Side-chain swaps in a minibinder against RutF

A protein surface of small side chains, exposed backbone and scattered charges is awkward to bind: it offers little hydrophobic bulk, and any polar group that is covered needs a partner to replace the water it loses. The site considered here, on the FMN reductase (NADH) RutF of Klebsiella pneumoniae, posed this problem, with alanine-rich helices and loops lying among mostly acidic charges. A 94-residue minibinder was varied against it, each variant being made from and compared with the best design so far, called the working design. Nothing was measured in the laboratory; every structure and outcome was a computed prediction.

Target sequence: MELADKASFRDAMAHVGAAVNIITTDGPAGRAGFTASAVCSVTDTPPTLLVCLNRSASVWPVFSEHHTLCVNTLAAGQEALSTLFGGKTAMDERFAAADWQTGATGCPRLEAALVSFDCRIDQRVSVGTHDILFCHVVAITRHPEPRGLMWFGRGYHTLMRPAC

Starting binder sequence: MSEEYEELKEEFEEFRDETRERLEERAEAAGSEELLSEVRYYFDYMESSFSRFEKFISEGDEFNEKAYNARLKLLRLEIGVLKEAAEEIEEALN

The binder initially met the target through two helices. On helix 2, S37 hydrogen-bonded to target R147, Y41 lay against target A76 and R147 and bonded to the backbone of the former, and E34, E38, Y42 and Y45 made further contacts. Helix 3 contributed A70, R71, K73, L74, L77 and V81.

The first variant combined E34W, A67L and L74W, which, according to the structural model, greatly decreased binding. Binder E34 had rested on target M160, A67 had grazed target A96, and L74 had sat against target A80, L81 and A97. With all three enlarged, the binder could not be placed reliably. Crowding was a plausible cause, but no single swap could be blamed, and the starting design was retained.

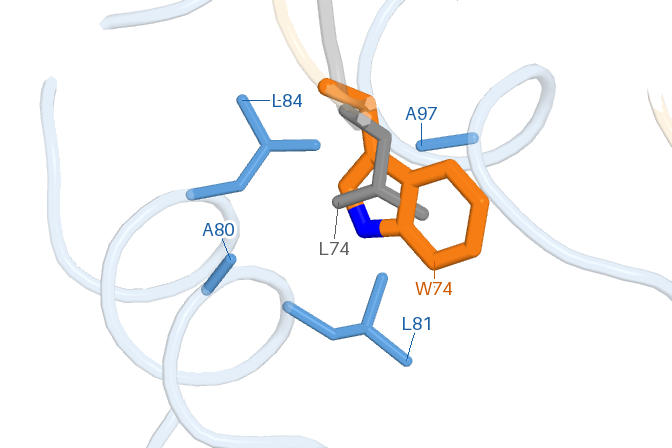
The L74W swap beside target A80, L81, L84 and A97, with the old side chain in gray, the new one in orange and target residues in blue. Dashes in these pictures mark polar contacts in a single prediction; the text counts only contacts that most of the models share.

Y42K, on helix 2, yielded a binder predicted to be tighter, and this became the working design. The tyrosine had lain against target E79 and hydrogen-bonded to it and to target T158. Lysine kept the bond to the threonine and formed a salt bridge with the glutamate, suggesting that a flexible, positive side chain suited this acidic spot better than a phenol.

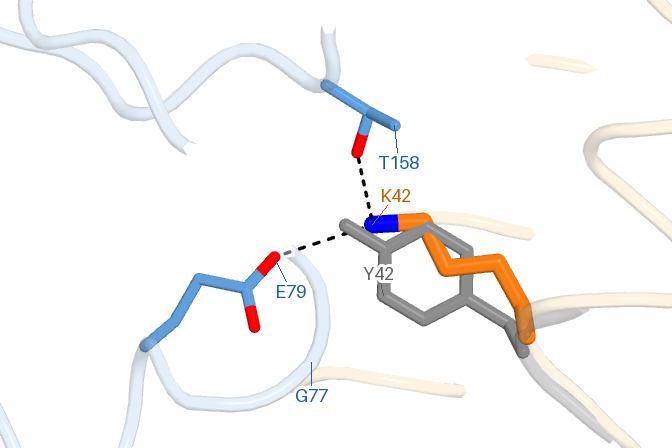
Y42K with target G77, E79 and T158.

Together, Y45S, R71L and L74V were expected to render the binder far less potent, and were discarded. Binder Y45 had covered target G77, while R71 had hydrogen-bonded to the backbone of target A96 and A98, lain along target A97 and A98, and paired with target D99. Leucine could supply none of those polar bonds, and the other swaps shortened contacting side chains. No dependable pose emerged, and the three effects could not be separated.

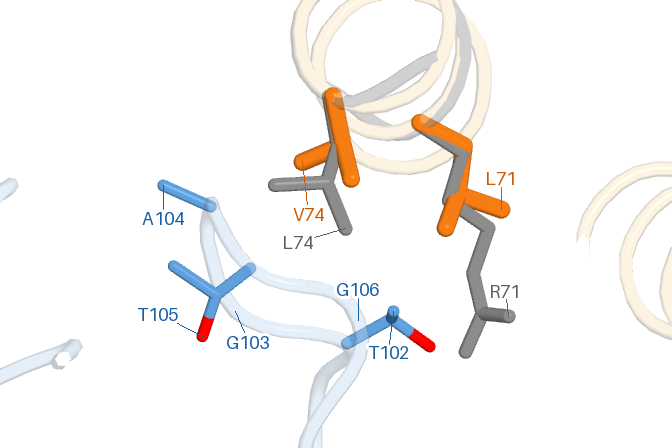
L74V and R71L near target T102 to G106, with the old binder superimposed on the new pose.

R71D, L74M and V81H, all on helix 3, made predicted binding much weaker and were dropped. The set reversed the charge facing target D99, altered the leucine on the hydrophobic patch, and replaced a valine resting on target E79. Charge repulsion may have contributed, although the binder's position was too uncertain to show new contacts.

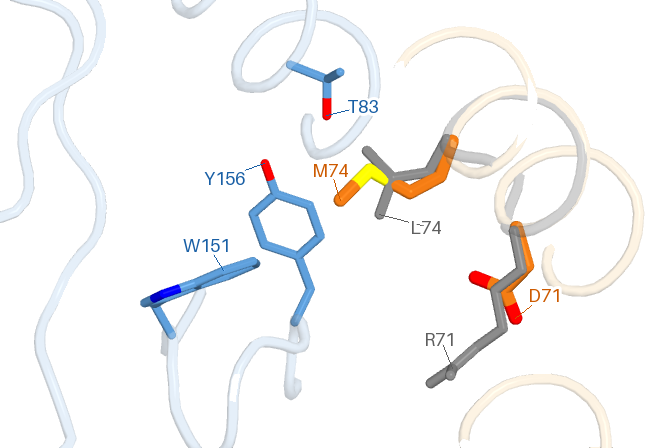
L74M and R71D near target T83, W151 and Y156, with the old binder overlaid on the new pose.

If tested, a variant carrying Y45S, R71F and K73I would be expected to come out far behind the working design, which therefore stood. Besides removing the tyrosine ring and the arginine, it gave up binder K73, which had formed a salt bridge with target E93 and a hydrogen bond to target T89. The model settled on no clear arrangement, perhaps partly because nonpolar groups had replaced two charges complementary to the target.

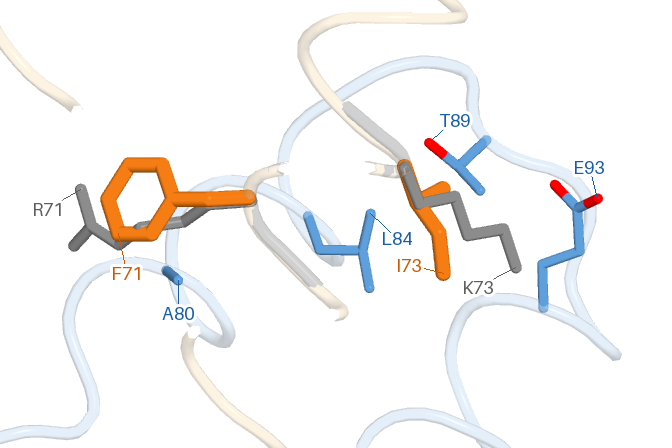
R71F and K73I near target A80, L84, T89 and E93, with the old binder aligned to the new pose.

For Y45T alone, the predicted outcome was a looser binder, and the tyrosine was kept. Threonine only brushed target G77, where the ring had packed. Binder S37 and Y41 gained contacts, but R71 lost its bond to the backbone of target A96, and L74 drew away from target A97. Glycine leaves the backbone exposed, and a broad ring probably covered it better than a short, branched side chain.

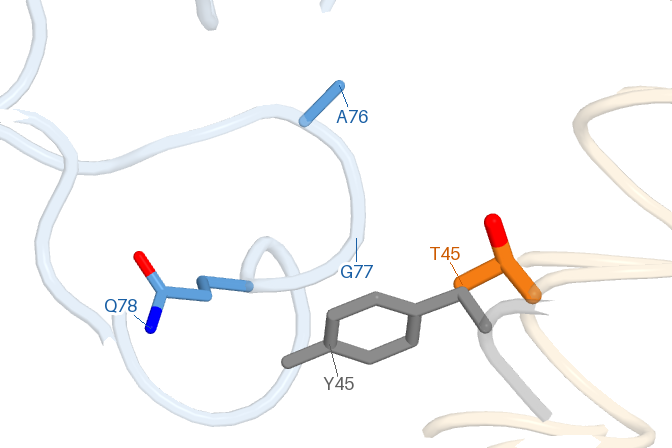
Y45T with target A76, G77 and Q78.

In the model, L74I decreased binding, so leucine remained. Isoleucine still touched target A80 and A97 but no longer reached target L81, and the salt bridges made by binder K42 and K73 disappeared. Because the two residues are isomers, shape was the likely cause: branching nearer the backbone seemed to fit this patch less well.

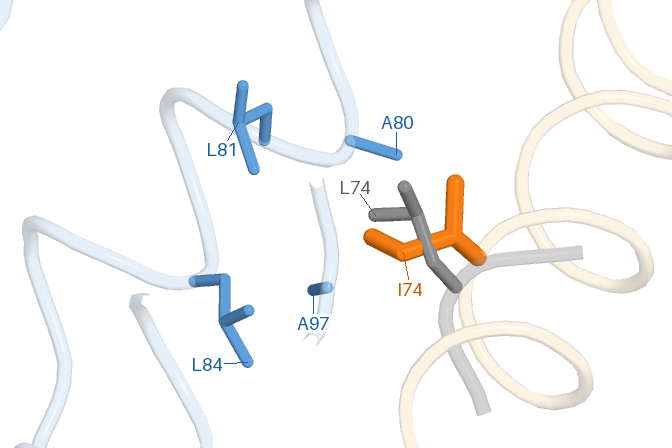
L74I among target A80, L81, L84 and A97.

Applied to helix 2, E38N yielded a binder predicted to be about equivalent to the working design, and it was not adopted. The glutamate had leaned on target M160, whereas asparagine only skimmed target R147 and T158. Binder Y41 gained contacts with target P146 and R147 while V81 left target E79, so small gains and losses may have cancelled.

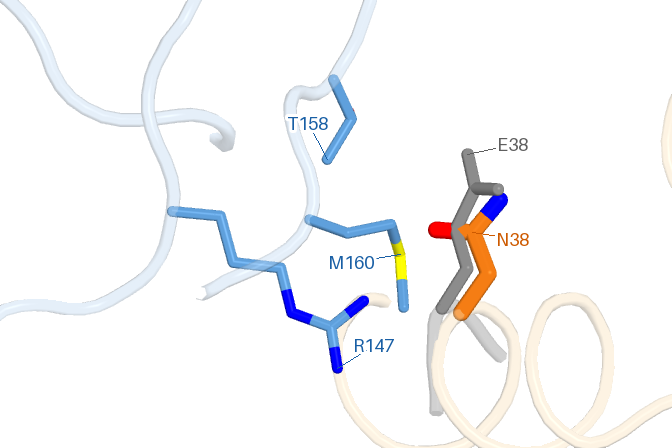
E38N with target R147, T158 and M160.

E78M, on helix 3, was expected to leave the binder about equally potent and was set aside. The glutamate had scarcely reached target G77 and A80. Methionine settled against that alanine, but binder E38 lost its contact with target M160, and the added nonpolar packing brought no evident net benefit.

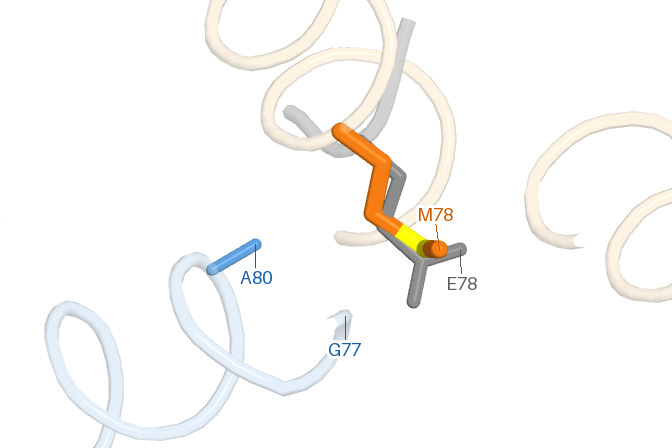
E78M beside target G77 and A80.

A85Q made predicted binding stronger and joined K42 in the working design. Alanine at this point on helix 3 had made no lasting contact, whereas glutamine reached target E79 and hydrogen-bonded to it. Binder K42 lost its salt bridge to the same glutamate, so that pairing appeared dispensable. A longer polar side chain may have usefully extended the edge of the interface.

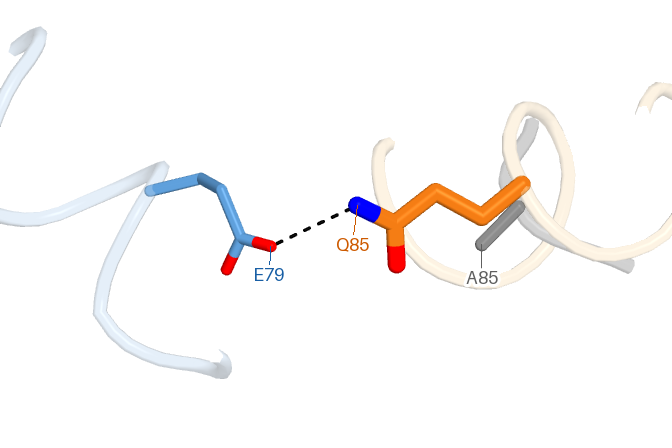
A85Q with target E79.

R71V would be expected to fall far behind the working design in a test, and the arginine stayed. Valine could reproduce neither the backbone bonds to target A96 and A98 nor the salt bridge with target D99; it lay instead against target A104, with the binder in a different pose. This single swap suggested that the arginine fixed the binder's position on the target.

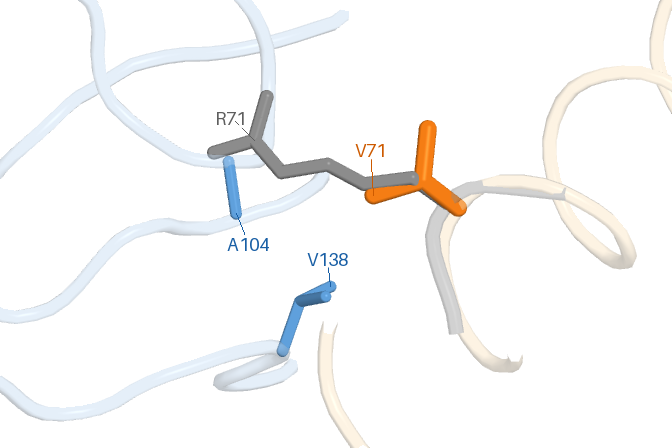
R71V near target A104 and V138, with the old binder superimposed on the new pose.

The computed outcome for Q85K was a slightly looser binder, so glutamine was retained. Lysine gave up the hydrogen bond to target E79 and merely grazed target Y156, although binder K42 regained its salt bridge. A second positive charge near the glutamate thus did not pair with it, possibly because the first already served that role.

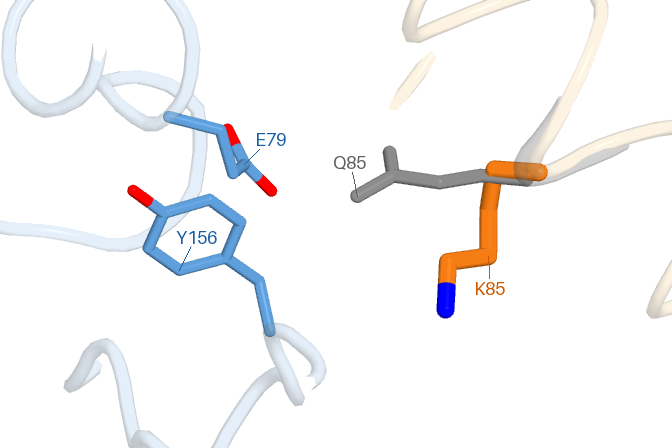
Q85K with target E79 and Y156.

According to the model, Y45R sharply decreased binding, and it was rejected. Arginine still lay against target G77 and even added a hydrogen bond to its backbone. Elsewhere, amid several gains, binder S37 lost its bond to target R147 and R71 its packing against target A98. These contacts did not readily explain so large a drop, though a preference for the rigid aromatic ring was plausible.

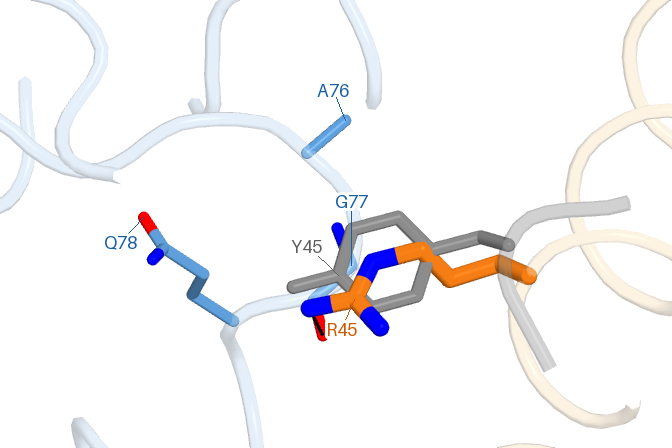
Y45R beside target A76, G77 and Q78.

Q85E yielded a binder modelled as roughly equivalent, leaving the working design unchanged. The hydrogen bond to target E79 gave way to a close approach of two negative charges, while binder A70 gained contact with target E93. The lack of a penalty was not clearly explained, and it cautioned against crediting the benefit of glutamine to its hydrogen bond alone.

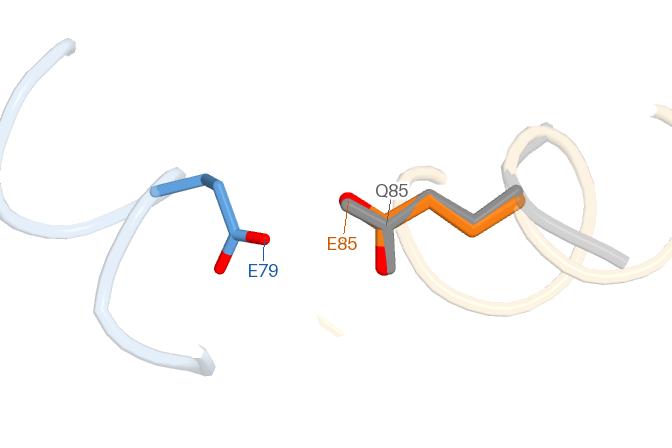
Q85E with target E79.

Y45S on its own was predicted to render the binder far less potent and was not kept. Serine made no persistent contact where tyrosine had covered target G77. Despite some new contacts elsewhere, binder S37 lost its bond to target R147 and L74 its contact with target A97. Removing the ring therefore seemed to unsettle both helices.

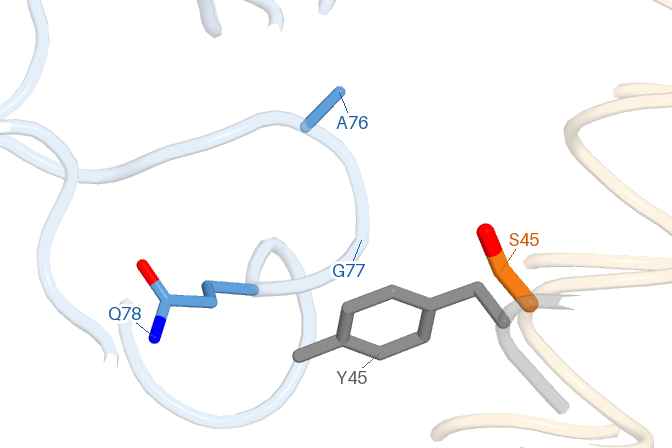
Y45S with target A76, G77 and Q78.

S32D, E38N and D61G together made computed binding slightly stronger, and all three were carried forward. Binder positions 32 and 61 lay in loops, without stable target contact before or after. N38 packed against target M160, which the glutamate by then only brushed. Since E38N alone had earlier been neutral, and the loop swaps might have acted indirectly, the gain could not be assigned to any one of them.

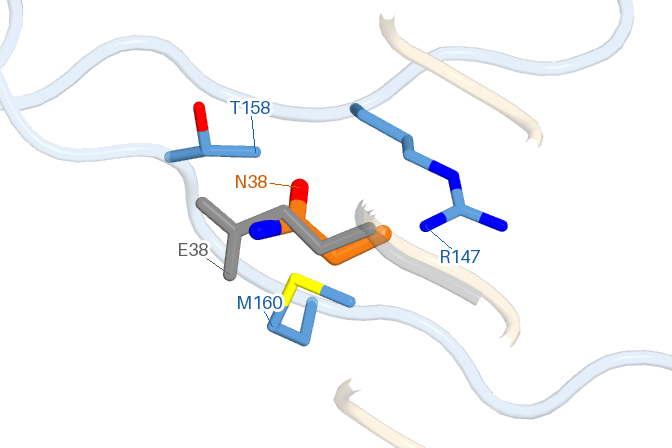
E38N beside target R147, T158 and M160.

If tested, L77A would be expected to come out ahead of the working design, and it was adopted. Both leucine and alanine at this helix 3 position made only glancing contact with target A80, so the contacts left the gain unexplained. A small residue that favors helices may have let its neighbors seat more comfortably.

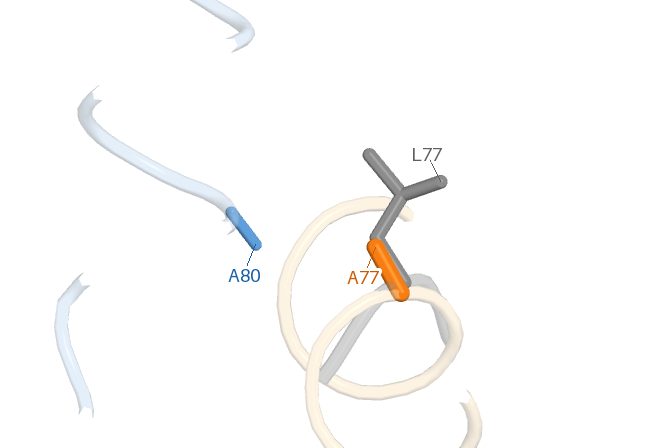
L77A with target A80.

The best design overall carried S32D, E38N, Y42K, D61G, L77A and A85Q. It was predicted to bind far better than the starting design, and its interface was modelled with confidence.

Final binder sequence: MSEEYEELKEEFEEFRDETRERLEERAEAAGDEELLSNVRYKFDYMESSFSRFEKFISEGGEFNEKAYNARLKLLRAEIGVLKEQAEEIEEALN

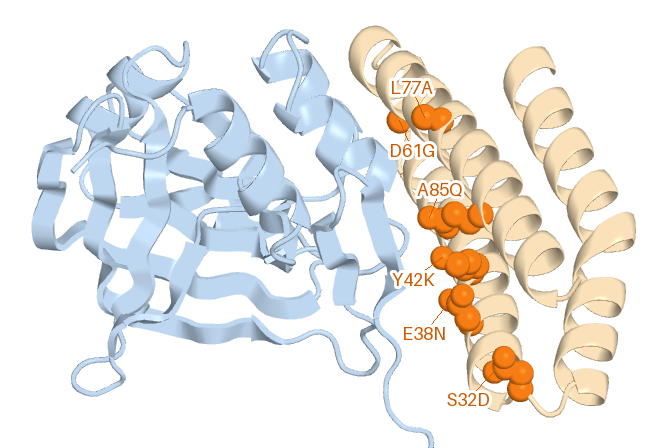
The final complex, with the target in pale blue, the binder in pale orange and the side chains that differ from the start as orange spheres.

Taken together, the predictions favored a binder built around three side chains: arginine at 71 to engage target D99 and the neighboring backbone, leucine at 74 to fit target A80, L81 and A97, and tyrosine at 45 to cover target G77. Binder S37, Y41, A70, K73 and V81 supplied supporting contacts, though none was varied alone. The predictions also preferred lysine to tyrosine at 42, near target E79 and T158, alanine to leucine at 77, and glutamine at 85, where glutamate did about as well and lysine slightly worse. Binder positions 38 and 78 tolerated the swaps tried. What the predictions disfavored was removing the arginine at 71, reshaping the leucine at 74 even to its isomer, or exchanging the ring at 45 for either a small polar or a long charged side chain.